Sequence variants of a minibinder against a bacterial TraR/DksA family protein

The target is a putative transcriptional regulator of the TraR/DksA family from bacteria.

Target sequence: MTKEQRQKIKEKIIQDLDAMQKEIDELQDKIKPIAPDCSLGRLTRQEMMQEQQVNEHALHEAQIRVNKLKYAIQKIGKDGYGICAECEEEIIFGRLMLLPESTHCVACISQLNR

Starting binder sequence, 73 residues: GYEALVRRYERTVREALGMDAEDRFDALYDLYMVLAEFHEENPGENPEEVQRMMDEVIRLLIAAGWEERAQNQ

Here is the predicted structure of the unmutated complex.
């Protein structure tokens, strides 16, 4: 991986952290307790509880990604960044630009999902 | 140790205010790596304070990144 590619990935990590923090803030607003006078003509209590559970799951997933991105900040300055943890081959630059927190190449991810 | 880490953190943040956005991003990125390495190697030494410094550096990196993008558009 070239020095220029590494710099682009560093910038991508920070951009993604900013975007994820904004998403977390938005989800936290959605999870706040539902007001007592909610409209019965729009959603039932059951449907509102299910929607809150979906948002809580999304919040949890976003927090996991933030932690992975923070770890990627640390790893990109060290040997071994961009090397698949399973097969030890290089993860292609395009995948790292989409998901800089990636620890596995596409092939190994496909096998782990089996 | 921890005292040297705090002095480096304070100096780097202070000096970064006088840098252009690109140089500031790079200096803060290096600072984050130093803080993160200390945090991993010394998990019992002021972990909450080290975490607060790391969180602040992320906030500053986000701001510097926005400034860089604004300059290039």
């Amino acid at each position: 991986m070239t020095k220029e590619q590494r710099q682009k990935i560093k910038e991508k990590i920070i951009q993604d952290l900013d975007a994820m923090q904004k998403e977390i803030d938005e989800l936290q607003d959605k999870i706040k307790p539902i007001a007592p006078d909610c409209s019965l003509g729009r959603l039932t209590r059951q449907e509102m509880m299910q929607e809150q559970q979906v948002n809580e799951h999304a919040l949890h997933e976003a927090q996991i990604r933030v932690n992975k991105l923070k770890y990627a900040i640390q790893k990109i300055g060290k040997d071994g960044y961009g090397i698949c943890a399973e097969c030890e081959e290089e993860i292609i630059f395009g995948r790292l630009m989409l998901l800089p927190e990636s620890t596995h190449c596409v092939a190994c991810i496909s096998q782990l999902n089996r | 140790g921890y005292e040297a880490l705090v002095r480096r953190y304070e100096r780097t943040v202070r000096e970064a205010l006088g840098m252009d956005a690109e140089d500031r991003f790079d200096a803060l990125y290096d600072l984050y790596m130093v803080l993160a390495e200390f945090h991993e190697e010394n998990p019992g030494e002021n972990p909450e304070e080290v975490q607060r410094m790391m969180d602040e550096v992320i906030r500053l990196l986000i701001a510097a990144g926005w400034e860089e993008r604004a300059q290039n558009q």

All structures, and the effects of all mutations, are inferred from computational predictions rather than measured.

In trial 1, the complex with the binder bearing D26L+R69L is predicted to be far looser than with the starting design. Originally, binder D26 on helix 2 hydrogen-bonds to target Q7, and binder R69 on helix 3 rests against target Q15. With both leucines, the binder cannot be placed reliably on the target, and the loss cannot be assigned to either mutation.

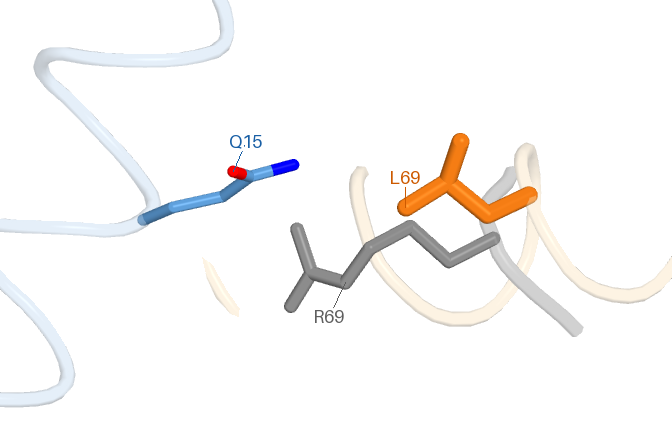
Binder mutation R69L beside target Q15, with the old side chain in gray, the new one in orange and target residues in blue. Throughout, dashed lines are the polar contacts of just the one model drawn; the description keeps to bonds found in a majority of the models.

In trial 2, modelling E68I suggests far better binding than for the starting design. Binder E68, on helix 3, holds a negative charge close to target E11, whereas isoleucine packs against that residue, so relief of charge repulsion is a likely cause. Binder Y29 also gains a hydrogen bond to the backbone of target I73 while leaving I14, and binder M33 moves from target G77 to Q74. E68I is carried forward.

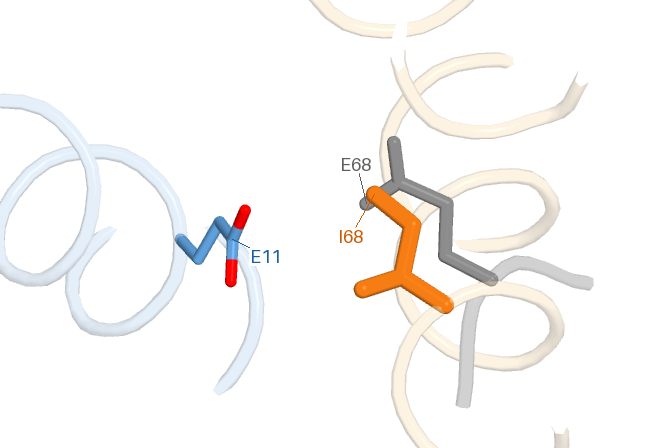
Binder mutation E68I beside target E11.

In trial 3, predicted binding by the D26Y variant falls far behind that of the best design so far. Tyrosine trades the aspartate's hydrogen bond to target Q7 for packing on Q7 and a hydrogen bond to target E11. The new contacts do not compensate, perhaps because a small acid fits better near target Q7 and the positively charged K10.

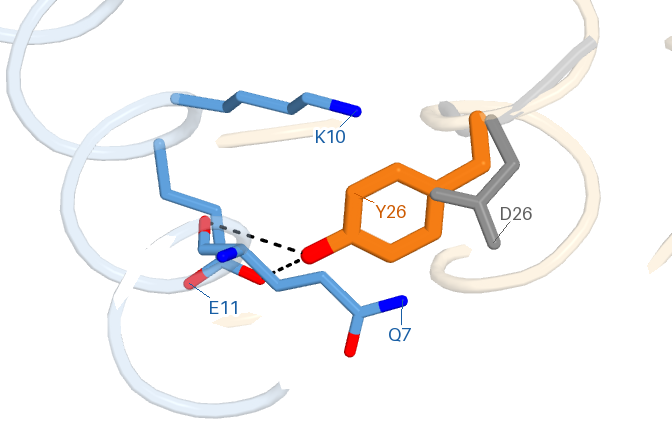
Binder mutation D26Y with target Q7, K10 and E11.

Trial 4 alters the binder by E40W+I68A. Its predicted grip is much looser than that of the best design so far. Binder E40, on helix 2, hydrogen-bonds to target Q74 and binder I68 lies against target E11, but neither replacement keeps a stable contact. The bond from binder Y29 to the backbone of target I73 is among several other losses, although binder E37 gains a salt bridge to target K78. Either mutation could be responsible.

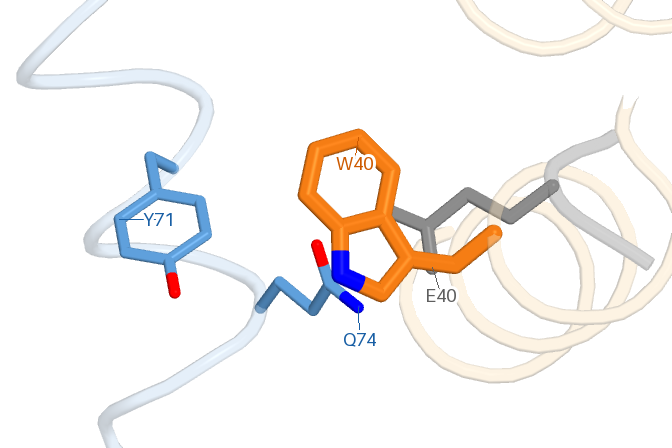
Binder mutation E40W with target Y71 and Q74.

In trial 5, the complex with the F25W binder is expected to be far looser than with the best design so far. Binder F25, on helix 2, sits against K10, E11 and I14 of a target helix. The variant yields no dependable binding arrangement, possibly because the larger indole ring does not fit there.

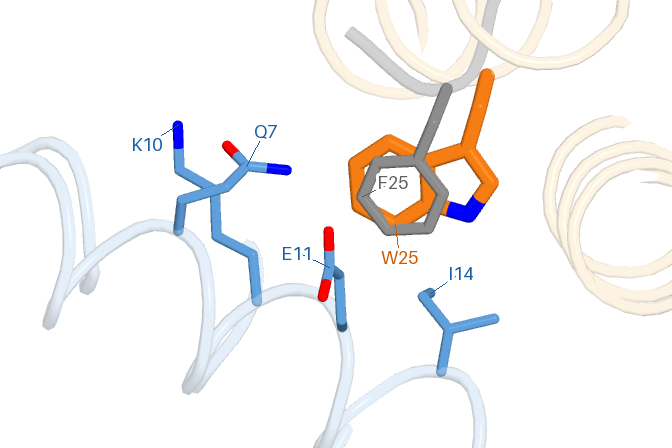
Binder mutation F25W with target Q7, K10, E11 and I14.

In trial 6, modelling I68M suggests binding about equal to that of the best design so far. Methionine touches target E11 as isoleucine does, consistent with either uncharged side chain avoiding the original repulsion. Binder D55 gains a salt bridge with target K70, and binder I58 packs against the same lysine, without evident benefit. I68 is retained.

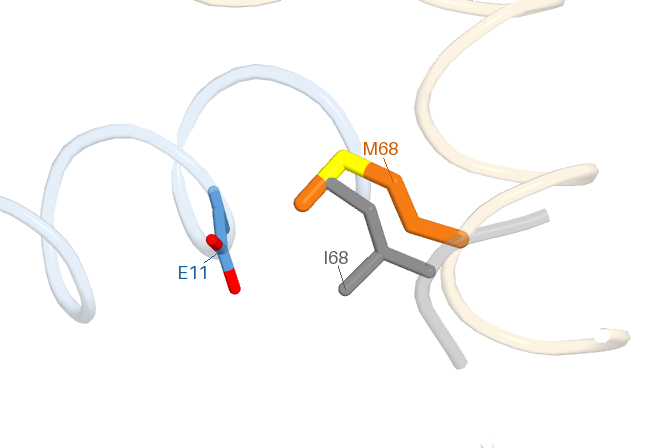
Binder mutation I68M beside target E11.

In trial 7, computed binding by the F25K+I68R variant trails the best design so far by a wide margin. The binder adopts a different pose, in which its K25 does not replace the ring's packing on target K10, E11 and I14, and its R68 has no lasting partner. Both new charges might have paired with target E11, but an opposite charge nearby does not guarantee a salt bridge.

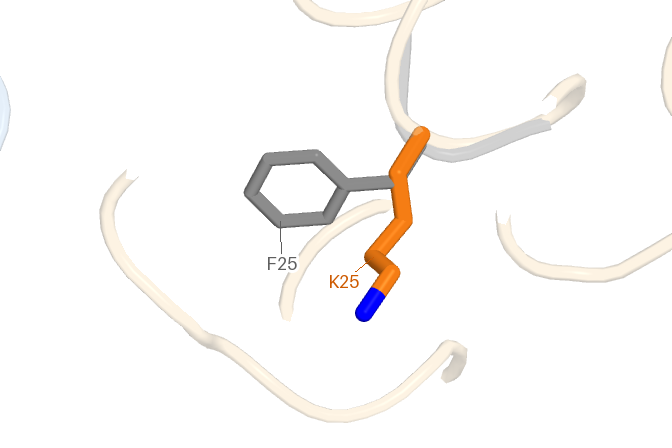
Binder mutation F25K, with the old binder laid onto the new pose and no target residue near enough to draw.

Trial 8 alters the binder by E40G. Its predicted grip stays about level with the best design so far. Glycine gives up the hydrogen bond to target Q74, which therefore appears dispensable. The decline in trial 4 more likely reflects the added tryptophan, the alanine at binder position 68, or both. E40 is retained.

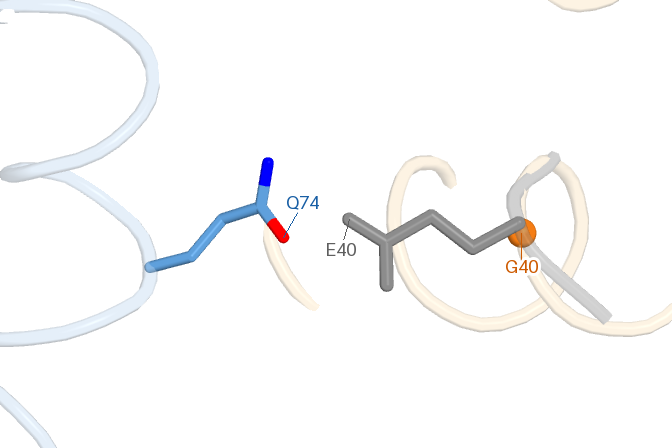
Binder mutation E40G beside target Q74.

In trial 9, the complex with the binder bearing M33E+W66R is predicted to be tighter than with the best design so far. On binder helix 3, the hydrogen bond from W66 to target D18 becomes a salt bridge from R66, and binder R69 also pairs with D18. On helix 2, binder E33 only grazes target I73, Q74 and G77, where methionine packed against Q74. Charge pairing at target D18 plausibly outweighs both the nearness of binder R66 to target K22 and the lost contact of binder I68 with target E11, although neither mutation is tested alone. Both are carried forward.

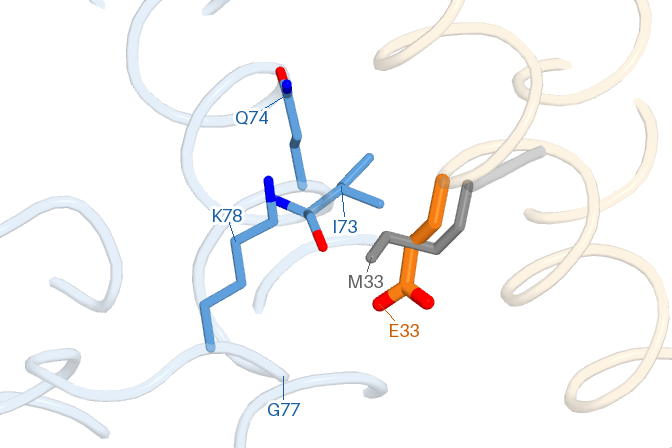
Binder mutation M33E with target I73, Q74, G77 and K78.

In trial 10, modelling Y29D+E40S suggests far poorer binding than for the best design so far. Binder Y29, on helix 2, lies against target K10, I73 and I76 and hydrogen-bonds to the I73 backbone, while aspartate offers only a salt bridge to K10. Binder S40 lacks the bond to target Q74 and merely brushes K78. Binder F25 and D26 also lose contacts with target K10 and Q7, respectively. Since E40G is tolerated, removal of the tyrosine is the likelier cause.

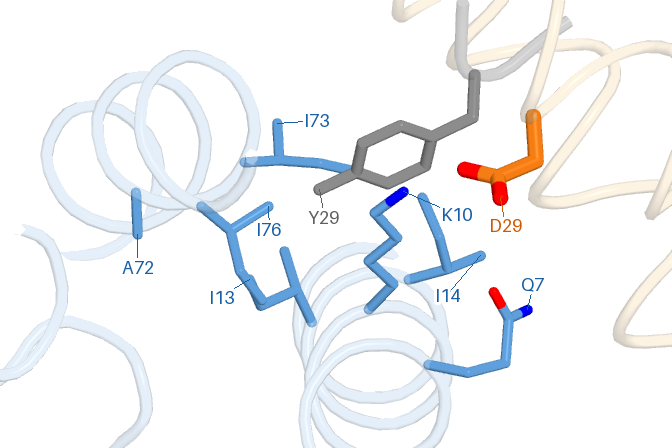
Binder mutation Y29D with target residues including K10, I14, I73 and I76.

In trial 11, predicted binding by the L61K variant lags far behind that of the best design so far. Binder L61, on helix 3, packs against target I14. Lysine still reaches I14, but the pose shifts, probably because a charged group is costly to bury against this hydrophobic side chain.

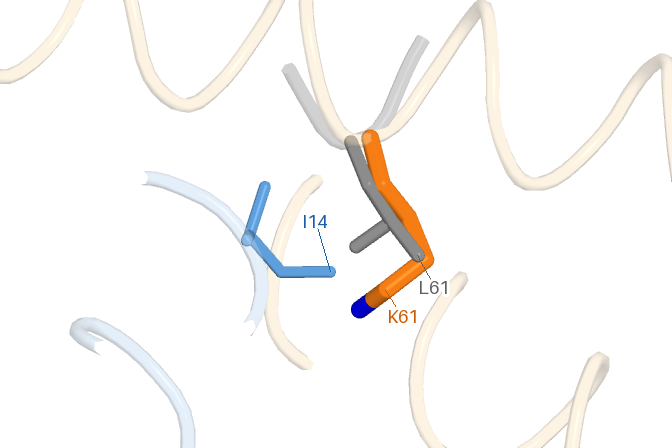
Binder mutation L61K beside target I14.

Trial 12 alters the binder by R69Q. Its modelled grip remains close to that of the best design so far. Glutamine keeps the packing on target Q15 but not the salt bridge with target D18, and binder Y29 loses its bond to the backbone of target I73. A second arginine at D18 may add little once binder R66 is present. R69 is retained.

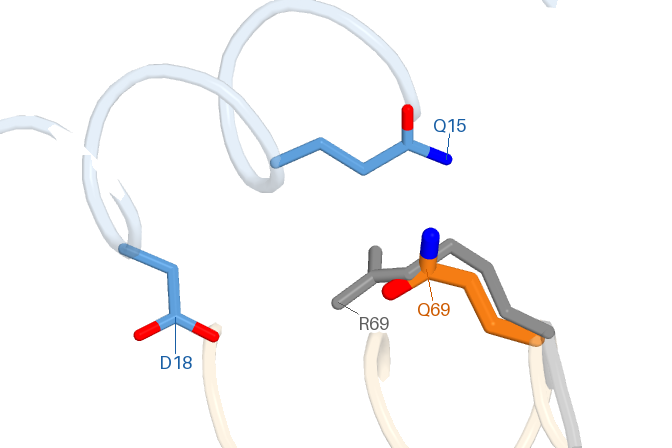
Binder mutation R69Q with target Q15 and D18.

In trial 13, the complex with the L61P binder is expected to be far looser than with the best design so far. Leucine rests on target I14, whereas the variant cannot be positioned with any certainty. Proline lacks both the reach of leucine and the backbone amide hydrogen that a helix needs, so it may distort binder helix 3 as well as remove the contact.

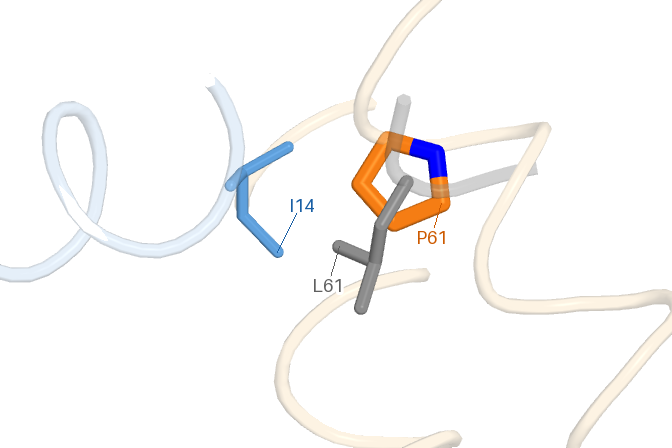
Binder mutation L61P beside target I14.

In trial 14, modelling E37D suggests better binding than for the best design so far. Binder E37, on helix 2, forms a salt bridge with K78 in a target loop. Aspartate keeps it and adds a hydrogen bond to target Q74, so the shorter side chain apparently places its carboxylate within reach of both. Binder Y29 switches its hydrogen bond from the backbone of target I73 to that of K10, and binder Y32 and E33 gain packing on target K70 and K78, respectively. E37D is carried forward.

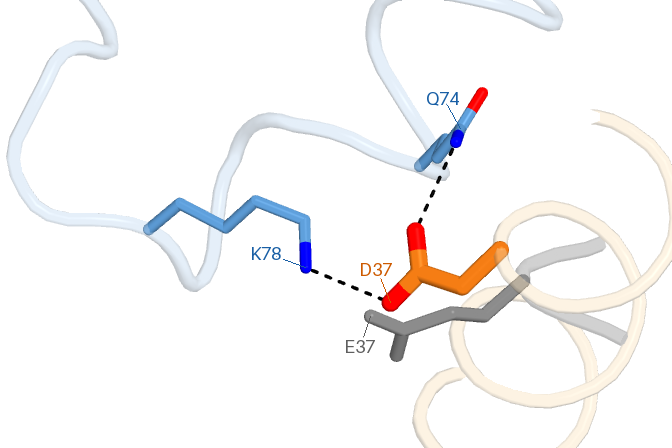
Binder mutation E37D with target Q74 and K78.

In trial 15, predicted binding by the F25P+I58T variant resembles that of the best design so far. Binder P25 keeps target I14 but releases K10 and E11, while binder T58, on helix 3, keeps target K70 but releases L17. Contacts with target Q7 and Q15 also lapse. New contacts from binder Y32, D55 and I62 to target Q74, K70 and L17, respectively, may compensate, and binder position 25 lies near the start of its helix, where proline is more easily accommodated. Neither mutation is kept.

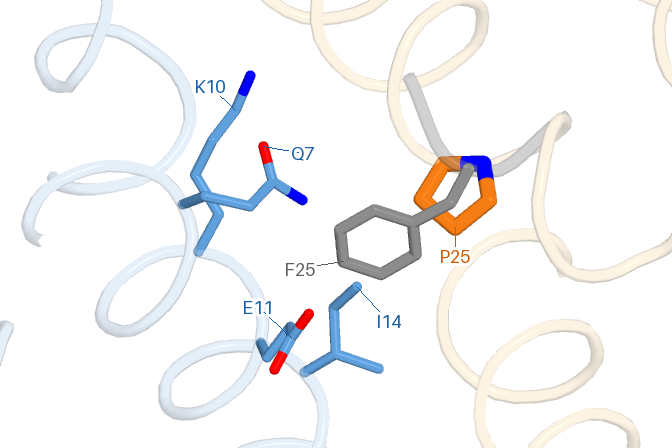
Binder mutation F25P with target Q7, K10, E11 and I14.

Trial 16 alters the binder by L61F. Its predicted grip is greatly loosened relative to the best design so far. Phenylalanine reaches target I73 in addition to I14, but binder Y29 loses its packing on I14 and its bond to the backbone of target K10. The larger ring may crowd the tyrosine, which would make size as important here as hydrophobicity.

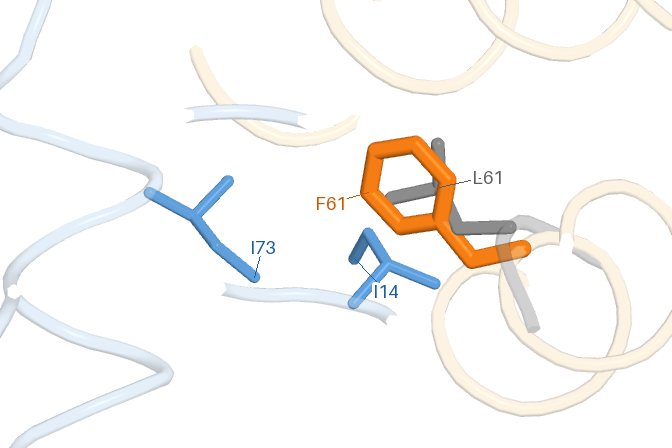
Binder mutation L61F with target I14 and I73.

In trial 17, the complex with the binder bearing E33K+A36L is predicted to be far looser than with the best design so far. Binder E33 pairs with target K78, whereas lysine lies against target I73 and Q74. Binder L36 touches target Q74, as alanine does. The bond from binder Y29 to target K10 and a salt bridge from binder E40 to target K75 disappear. Charge reversal beside the target's lysines and added bulk at Q74 are both plausible causes.

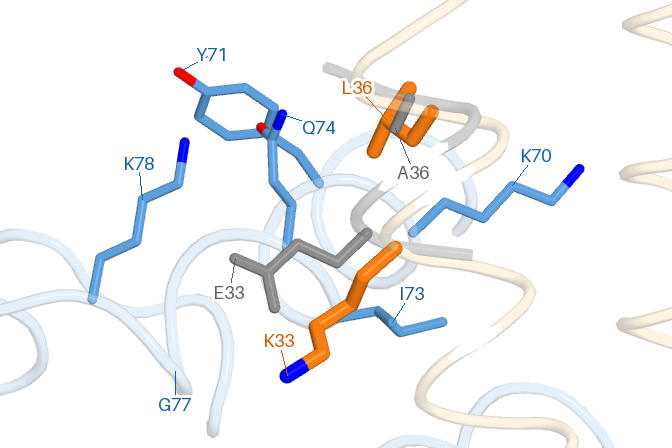
Binder mutations E33K+A36L with target residues including I73, Q74 and K78.

In trial 18, modelling Y29R+E33D suggests far poorer binding than for the best design so far. Binder R29 contacts target Q7 and K10, abandoning the tyrosine's backbone hydrogen bond and its packing on target I14, I73 and I76. Binder D33 pairs with target K10 instead of K78, and binder D26 loses its bond to target Q7. As in trial 10, polar contacts seem a poor substitute for the aromatic ring, although the mutations are not separated.

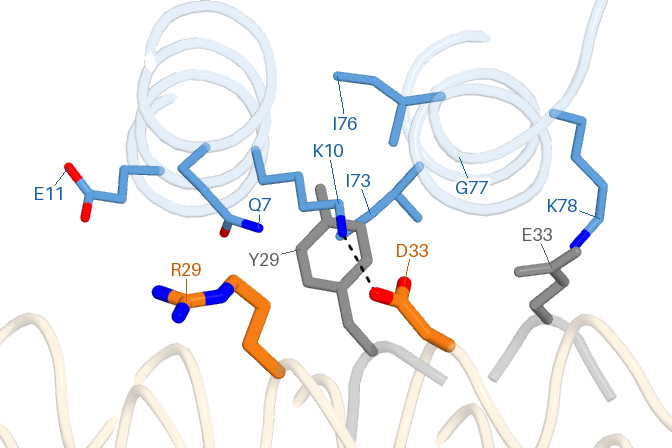
Binder mutations Y29R+E33D with target residues including Q7, K10, I73, I76 and K78.

In trial 19, computed binding by the D37K+I58E variant falls far short of the best design so far. Binder K37 loses the aspartate's links to target Q74 and K78. Binder E58 stays against target L17, hydrogen-bonds to Q21 and forms a salt bridge with K70. These additions do not rescue the design, perhaps because of the positive charge near target K78, the cost of an acid beside target L17, or both.

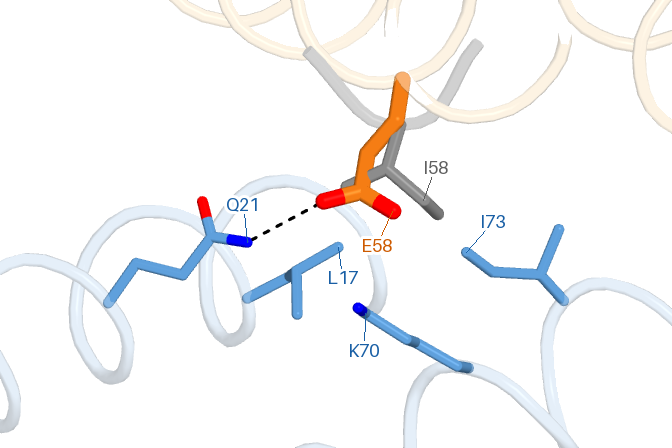
Binder mutation I58E with target L17, Q21, K70 and I73.

The best design overall is that of trial 14, which carries M33E+E37D+W66R+E68I. Its interface is modelled with confidence, and it is predicted to bind far better than the starting design.

Final binder sequence: GYEALVRRYERTVREALGMDAEDRFDALYDLYEVLADFHEENPGENPEEVQRMMDEVIRLLIAAGREIRAQNQ

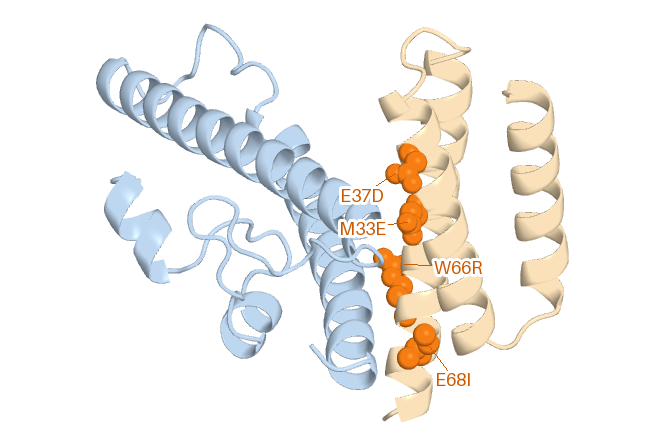
The final complex, with the target in pale blue, the binder in pale orange and side chains that differ from the start as orange spheres.

For this target, the predictions favor a closely fitted hydrophobic centre on binder helices 2 and 3. Binder Y29 spans target K10, I14, I73 and I76 and bonds to the target backbone, while binder L61 meets target I14 and outperforms lysine, proline and phenylalanine. Binder F25, Y32, A36, I58 and I62 extend the packing, with some latitude at positions 25 and 58, where proline and threonine together are tolerated.

Around this centre, the predictions favor complementary charges. On the binder, these are aspartate at position 26 for target Q7 and K10, acids at 33 and 37 for target K78, with aspartate preferred at 37, and arginine at 66 for target D18. The choices at 33 and 66 are supported only in combination. Binder position 68 suits isoleucine or methionine, while the charges at 40 and 69 appear optional. The predictions argue against an acid facing target E11, larger rings at binder positions 25, 26 and 61, and charge or proline at 61. On the less direct evidence of paired mutations, they also disfavor a charged replacement for binder Y29 and lysines facing target K78.